The target was endoribonuclease YbeY from an unclassified Spirochaetota bacterium.

Target sequence: MQKIVDISYQKEEYKKIISIKEIEEWSKEIIAQARLENVFFSIFFCDDKTMTELNKNYRDIDKTTDVLSFSQIEGEEIIWTNKKFIGDIVISMPQAVRQSEEIGKPAQSEVKLLILHGFLHLLGYDHETDDGEMDTIQKEYLKMLGETIE

Starting minibinder sequence: MTELFKEEKEIIVKMAEEKKKENGGSLTLRQLDYPLGLLSIAMIASRQMGTEEEKIIINKMYAENLVEVAKVR

A model of the two together, with the target as the first chain:
Amino acid sequence: MQKIVDISYQKEEYKKIISIKEIEEWSKEIIAQARLENVFFSIFFCDDKTMTELNKNYRDIDKTTDVLSFSQIEGEEIIWTNKKFIGDIVISMPQAVRQSEEIGKPAQSEVKLLILHGFLHLLGYDHETDDGEMDTIQKEYLKMLGETIE
Amino acid sequence: MTELFKEEKEIIVKMAEEKKKENGGSLTLRQLDYPLGLLSIAMIASRQMGTEEEKIIINKMYAENLVEVAKVR
């Protein structure tokens, strides 16, 4: 059993947008591109109400967002099954769907982008405070992995 | 629902509250990430070792559990 990503869906219907297998394949590509070994992370797909509560309690922002990440890269390590847990990615599936509709792309493609975005946050890249470094790295990953999202 | 992980949540929340007190009444996001991660691992481990019914229950309560820990901030 390959344990590079743990996936949970708040609602079973979210599996129809992107399956566990598709996420596992994408996560393998992302981890390989980052040249990481012996790590794993988690992804939780939720609705807007849940994301709003998390965002309110985590960042003091009382509204939904598309992705949140809880990074374990720095500080005390969390090891489980001989792998380093690098953190959690939480994605609002309704927000991802709305964003995909606004740009005219499949919802699956938008979710893959949000997973990559959340993963880079786990590694310590911060879109809000860097000088565009995260955007540059994200575009490099998408290019190397054969995805055209923007 | 809240009974599952009750002990784990209580321990984690107490740990985070002690850190908050040491830190002058607030936690930075990095300080909050660690207790969130500990709870996530507890839920991940239980889901992987549980029955299909337990997996469904854990998935449904996943957010609720994270929110309880995040509230310590």

All structures and binding effects described here were predicted computationally, and none is an experimental finding.

The first trial introduced p.Ala63Glu into the starting design, the initial template. Binder Ala63, in helix 3, lay against target Phe44 and Thr50. Modelled in complex with the target, the variant was seemingly a much weaker binder. No reliable binding mode emerged, probably because a long, charged side chain suited this tight, largely nonpolar site poorly.

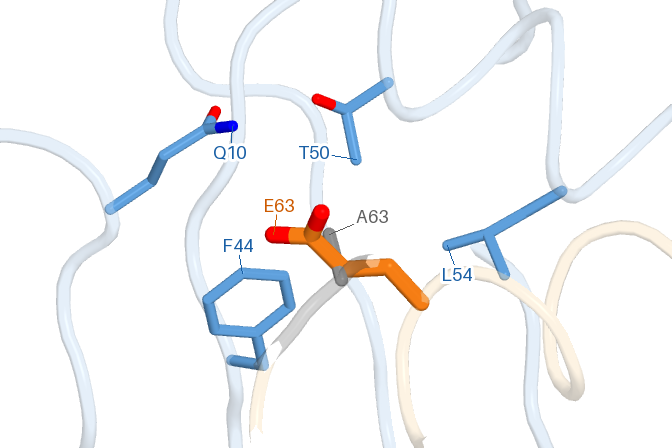
Close-up of p.Ala63Glu laid onto the template's pose, with the old side chain gray, the new one orange and target Gln10, Phe44, Thr50 and Leu54 blue. Dashes in these pictures mark polar contacts in a single prediction; some don't hold up in repeat predictions, and the text doesn't count them.

Trial 2 combined p.Arg30Gln/p.Asp33Asn/p.Gln48Glu in helix 2. Binder Arg30 formed a salt bridge with target Glu74, and Gln48 rested on target Trp80. Binder Asp33 contacted target Tyr58 and Phe70 and hydrogen-bonded to target Tyr58, Ser71 and Gln72. The changes were predicted to compromise binding severely. The complex could not be modelled with confidence, and this trial alone did not show which change was responsible.

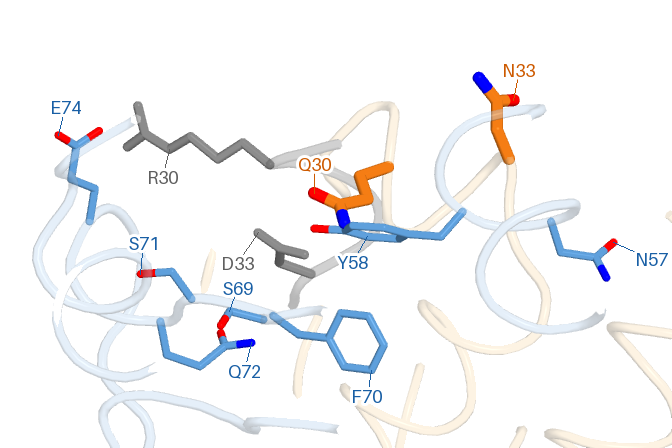
The p.Arg30Gln/p.Asp33Asn changes overlaid on the template's pose near target Tyr58, Phe70, Gln72 and Glu74.

Trial 3 tested p.Arg30Gln alone, replacing the partner of target Glu74. In silico, affinity declined sharply relative to the template. The pose was again uncertain, suggesting that the salt bridge was an anchor and that its loss could suffice to explain trial 2.

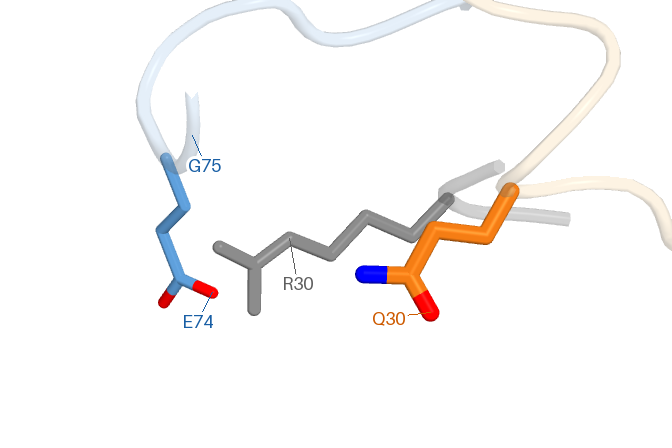
The p.Arg30Gln change overlaid on the template's pose beside target Glu74 and Gly75.

Trial 4 introduced p.Asp33Asn/p.Ser46Phe/p.Gln48Glu. Binder Asp33 and Gln48 held the contacts described above, while Ser46, also in helix 2, had no persistent partner. The modelled variant was seemingly a stronger binder and became the template. Binder Asn33 kept the hydrogen bonds and added packing against target Ser71. Binder Glu48 paired with target Lys3, despite lying near the like-charged target Asp6, and Phe46 made no lasting contact. The new salt bridge, or removal of a negative charge near target Glu74, may have helped, but no change was isolated.

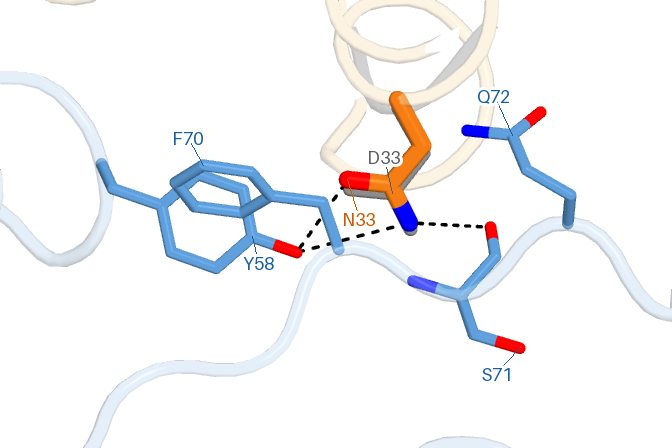
The p.Asp33Asn change among target Tyr58, Phe70, Ser71 and Gln72.

Trial 5 tested p.Arg30Glu/p.Tyr62Arg/p.Arg73Asp. Binder Arg30 paired with target Glu74, Tyr62 in helix 3 lay on target Ser8 and Phe44, and the terminal Arg73 hydrogen-bonded to the backbone of target Tyr58. The calculations indicated that binding was badly compromised. No dependable pose was obtained. Repulsion between binder Glu30 and target Glu74 was plausible, although the other changes could also have contributed.

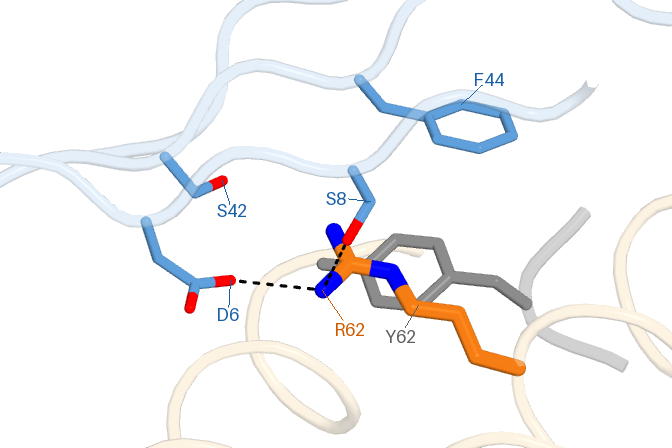
The p.Tyr62Arg change with target Asp6, Ser8, Ser42 and Phe44.

Trial 6 combined p.Arg30Gln/p.Leu32Glu/p.Asn33Leu. Besides the Arg30 salt bridge, this involved binder Leu32 and Asn33, which both lay against target Tyr58. Computed affinity fell far below the template's. Binder Gln30 offered target Glu74 a hydrogen bond without a complementary charge, Glu32 had no stable partner, and Leu33 kept only packing on target Phe70 and a backbone bond to target Gln72. Binder Leu29 also left target Tyr58, whose exposure probably compounded the loss of the salt bridge.

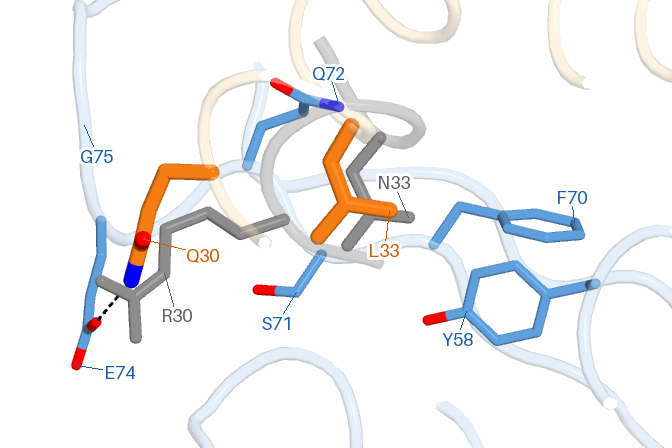
The p.Arg30Gln/p.Asn33Leu changes near target Tyr58, Phe70, Gln72 and Glu74.

Trial 7 introduced p.Ala63Asp at the binder alanine facing target Phe44 and Thr50. In the modelled complex, the variant appeared to bind far more weakly. As with glutamate, no convincing pose resulted. Shortening the acid did not help, consistent with a site intolerant of buried charge or of anything much larger than a methyl group.

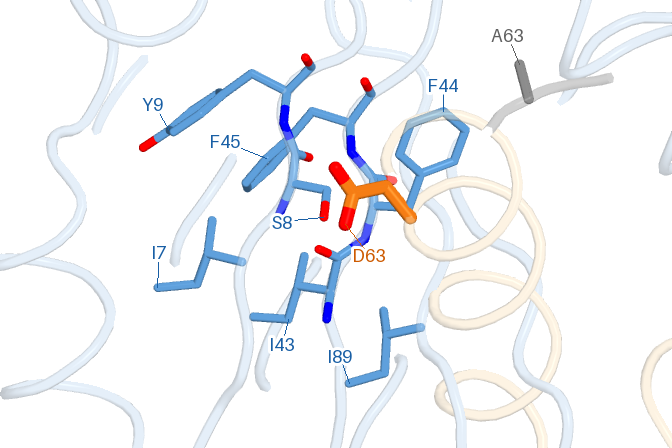
The p.Ala63Asp change overlaid on the template's pose, with target Ser8, Tyr9 and Phe44 among the residues drawn.

Trial 8 tested p.Leu29Phe/p.Arg30Ala/p.Val67Lys. Binder Leu29 covered target Tyr58, Arg30 paired with target Glu74, and Val67 in helix 3 met target Glu53 and Leu54. The changes were predicted to impair binding greatly. The binder's placement was unresolved. Loss of Arg30 was a likely cause, leaving the other two changes hard to judge.

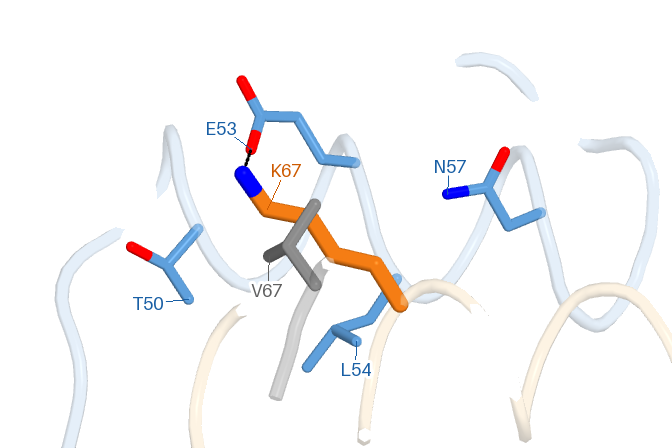
The p.Val67Lys change with target Thr50, Glu53, Leu54 and Asn57.

Trial 9 combined p.Leu29Trp/p.Gly37Ser/p.Arg73Asn. Binder Leu29 and Arg73 both engaged target Tyr58, while Gly37 in helix 2 only grazed target Gln72, Ile78, Phe85 and Asp88. In silico, affinity declined relative to the template. Binder Ser37 hydrogen-bonded to target Gln72 and contacted target Phe85, but Trp29 scarcely reached target Tyr58, and Asn73 bonded to the backbone of target Asn57 instead. Looser engagement of the tyrosine may have outweighed the gains.

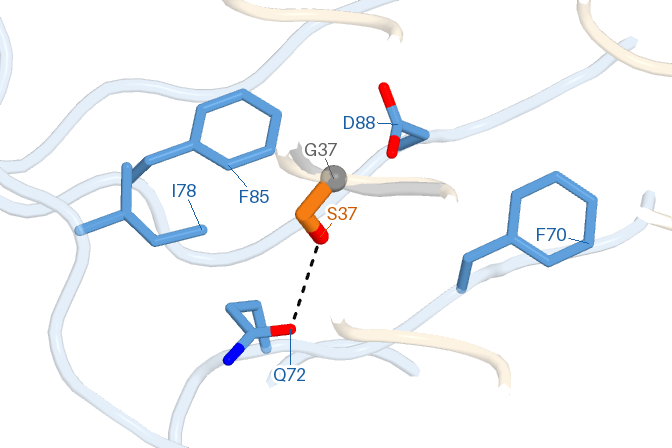
The p.Gly37Ser change among target Phe70, Gln72, Ile78, Phe85 and Asp88.

Trial 10 introduced p.Leu29Met, at a helix 2 leucine lying on target Tyr58. The modelled variant was seemingly no different as a binder, and the template was retained. Binder Met29 preserved that contact and reached target Arg59, while Arg30 lost its packing against target Glu74. A flexible hydrophobic side chain apparently did the same job as leucine.

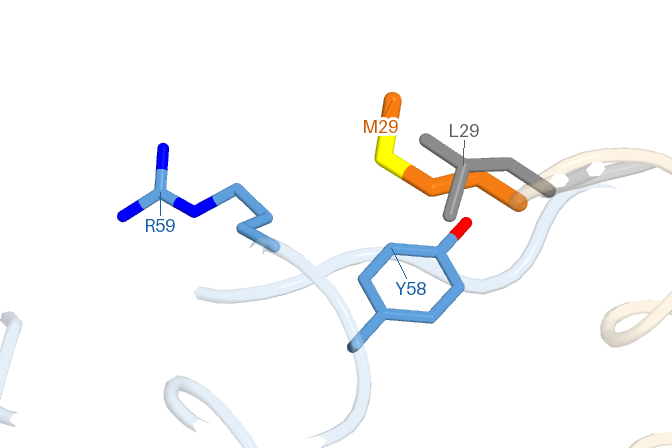
The p.Leu29Met change beside target Tyr58 and Arg59.

Trial 11 tested p.Tyr34Gln/p.Tyr62Gln/p.Arg73Phe. Binder Tyr34 in helix 2 lay on target Glu76 and Ile78, hydrogen-bonding to the former; Tyr62 covered target Ser8 and Phe44; and Arg73 bound the target backbone. The prediction was a large loss of binding. Binder Gln34 kept the hydrogen bond without the packing, Gln62 bonded to target Ser8 and still touched target Phe44, and Phe73 merely brushed target Asn57 and Tyr58. Polar contacts apparently could not replace two aromatic rings and the arginine together.

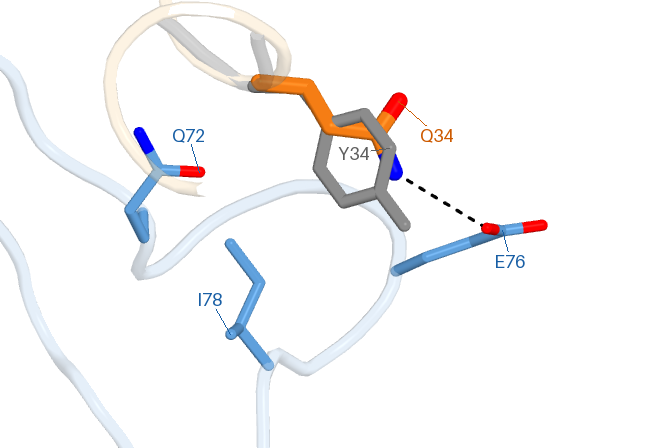
The p.Tyr34Gln change near target Gln72, Glu76 and Ile78.

Trial 12 combined p.Asn33Gln/p.Glu48Met/p.Val67Ile. Binder Asn33 linked target Tyr58 with the Phe70–Gln72 segment, Glu48 paired with target Lys3, and Val67 met target Glu53 and Leu54. Computed affinity was lower than the template's. Binder Gln33 reached the backbone of target Glu74 but left target Tyr58 and Phe70, Met48 retained only target Trp80, and Ile67 added target Asn57. The longer amide's poorer fit or the missing salt bridge could have been responsible.

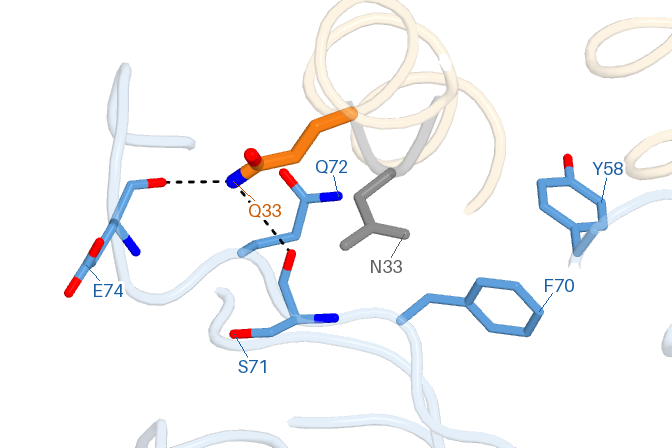
The p.Asn33Gln change with target Tyr58, Phe70, Ser71, Gln72 and Glu74.

Trial 13 introduced p.Leu66Asp, where the binder's helix 3 rested on target Phe44. When modelled with the target, the variant seemed a far weaker binder. It adopted no well-defined pose, presumably because a carboxylate was costly to desolvate against a hydrophobic surface.

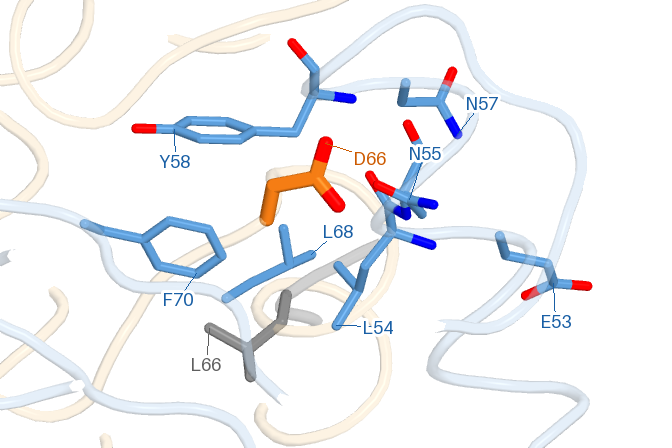
The p.Leu66Asp change overlaid on the template's pose near target Leu54, Tyr58, Leu68 and Phe70.

Trial 14 tested p.Arg73Val, replacing the binder's terminal hydrogen-bond donor to the backbone of target Tyr58. The change was predicted to weaken binding substantially. Binder Val73 found no lasting partner, Leu36 lost target Tyr58, and Leu66 lost target Phe44. Despite a few new contacts elsewhere, the long, polar arginine appeared necessary to secure this edge of the interface.

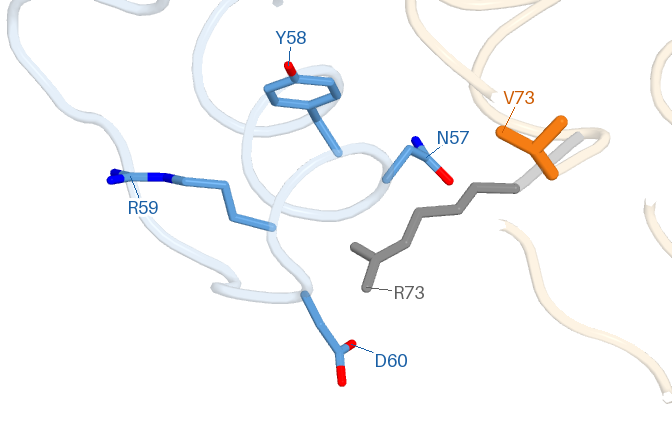
The p.Arg73Val change near target Asn57, Tyr58, Arg59 and Asp60.

Trial 15 combined p.Leu29Trp/p.Asn33Trp/p.Lys71Thr. Binder Leu29 and Asn33 flanked target Tyr58, and Lys71 in helix 3 touched target Asn57. In silico, affinity dropped steeply from the template's. No trustworthy complex was predicted. Two indole rings may have crowded the tyrosine while disrupting the Asn33 hydrogen bonds, though the individual effects were not separated.

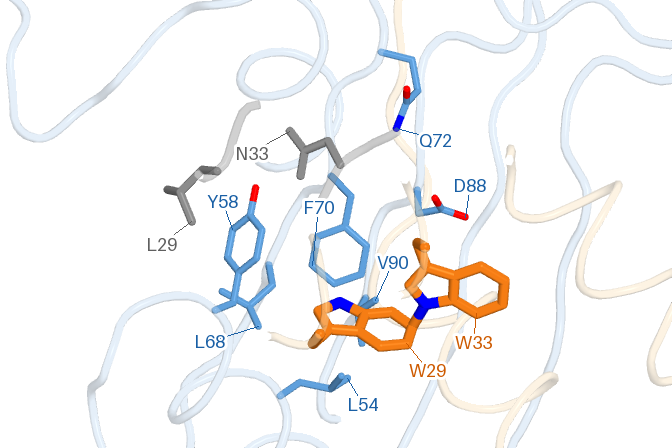
The p.Leu29Trp/p.Asn33Trp changes overlaid on the template's pose near target Tyr58, Phe70 and Gln72.

Trial 16 introduced p.Met43Lys at a helix 2 position with no consistent target contact. The modelled variant was seemingly a stronger binder and became the template. Binder Lys43 formed a salt bridge with target Asp6 and a hydrogen bond to target Ser8. Binder Ser40 gained target Ser42 and Phe85, although a few contacts were lost, including Ile44 with target Trp80. The amine probably complemented a polar, acidic strand surface that methionine had left unused.

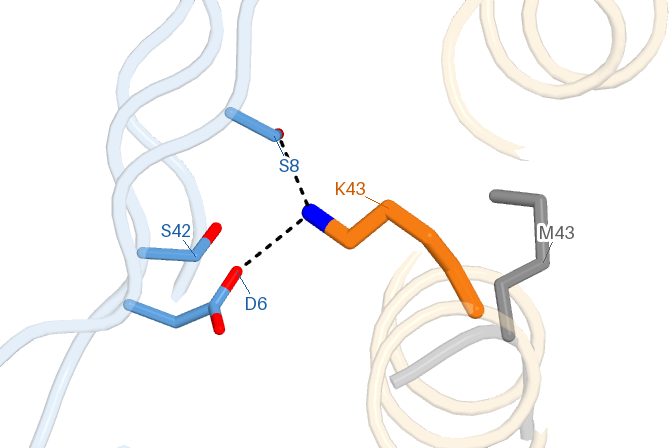
The p.Met43Lys change with target Asp6, Ser8 and Ser42.

Trial 17 tested p.Ser40Lys/p.Ile41Val/p.Arg73His. In helix 2, binder Ser40 hydrogen-bonded to target Ser42 and Asp88, and Ile41 sat among target Phe40, Ile78, Trp80 and Phe85. Binder Arg73 now bound the backbone of target Asn57 and Tyr58 and paired with target Asp60. The calculations pointed to severely compromised binding. The pose was indeterminate; crowding by lysine, underfilling by valine and the shorter reach of histidine were all possible causes.

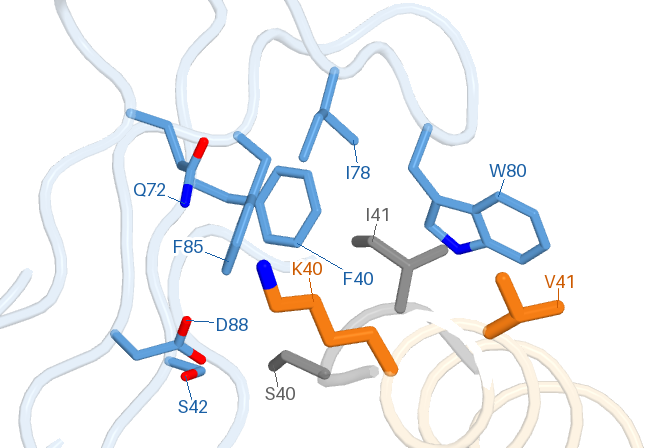
The p.Ser40Lys/p.Ile41Val changes overlaid on the template's pose near target Phe40, Ser42, Trp80, Phe85 and Asp88.

Trial 18 combined p.Leu29Gln/p.Leu32Arg/p.Leu66Ile. Binder Leu29 and Leu32 covered target Tyr58, and Leu66 touched target Phe44 and Leu54. Predicted affinity fell far short of the template's. Binder Gln29 and Arg32 still reached the tyrosine, but Asn33 lost its packing there and Arg73 its backbone bond to it, while Ile66 left target Phe44. New contacts with target Ile7 and Tyr9 apparently did not offset the poorer hydrophobic cover.

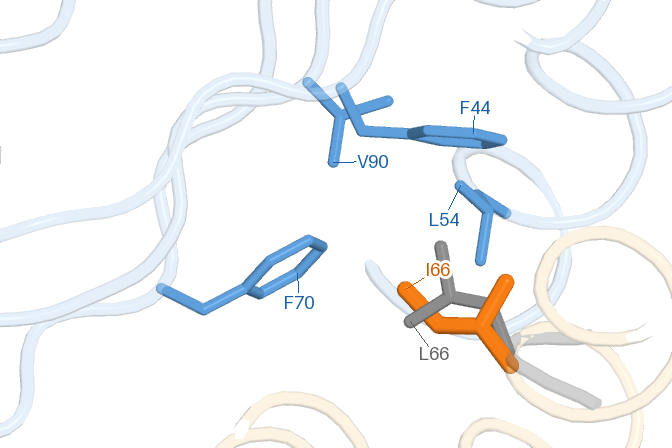
The p.Leu66Ile change among target Phe44, Leu54, Phe70 and Val90.

The best design was the template from trial 16, carrying p.Asp33Asn/p.Met43Lys/p.Ser46Phe/p.Gln48Glu. It was predicted to bind far better than the starting design, with a confidently modelled interface in which binder Phe46 and Glu48 had no persistent contacts.

Final sequence: MTELFKEEKEIIVKMAEEKKKENGGSLTLRQLNYPLGLLSIAKIAFREMGTEEEKIIINKMYAENLVEVAKVR

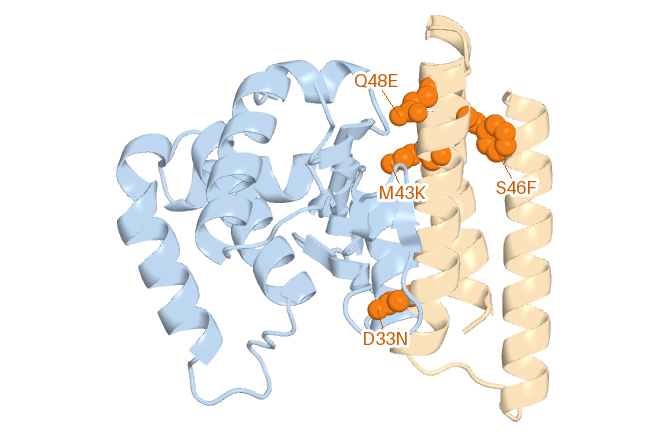
The whole final complex, with the target pale blue, the binder pale orange and side chains differing from the start as orange spheres.

Overall, the predictions favored hydrophobic contacts bordered by basic residues. Single changes supported binder Arg30 opposite target Glu74, Lys43 opposite target Asp6 and Ser8, and Arg73 at target Asn57, Tyr58 and Asp60. They also favored keeping Ala63 and Leu66 against target Phe44, and allowed leucine or methionine at binder position 29. Less direct evidence, from combined changes and modelled contacts, favored binder Leu32 and Asn33 around target Tyr58, tyrosines at 34 and 62, a small hydrogen-bonding residue at 40, and Ile41 in the target's aromatic cluster. The predictions argued against acids at binder positions 63 and 66, removal of Arg30 or Arg73, and, more tentatively, bulky or polar replacements for the leucines covering target Tyr58.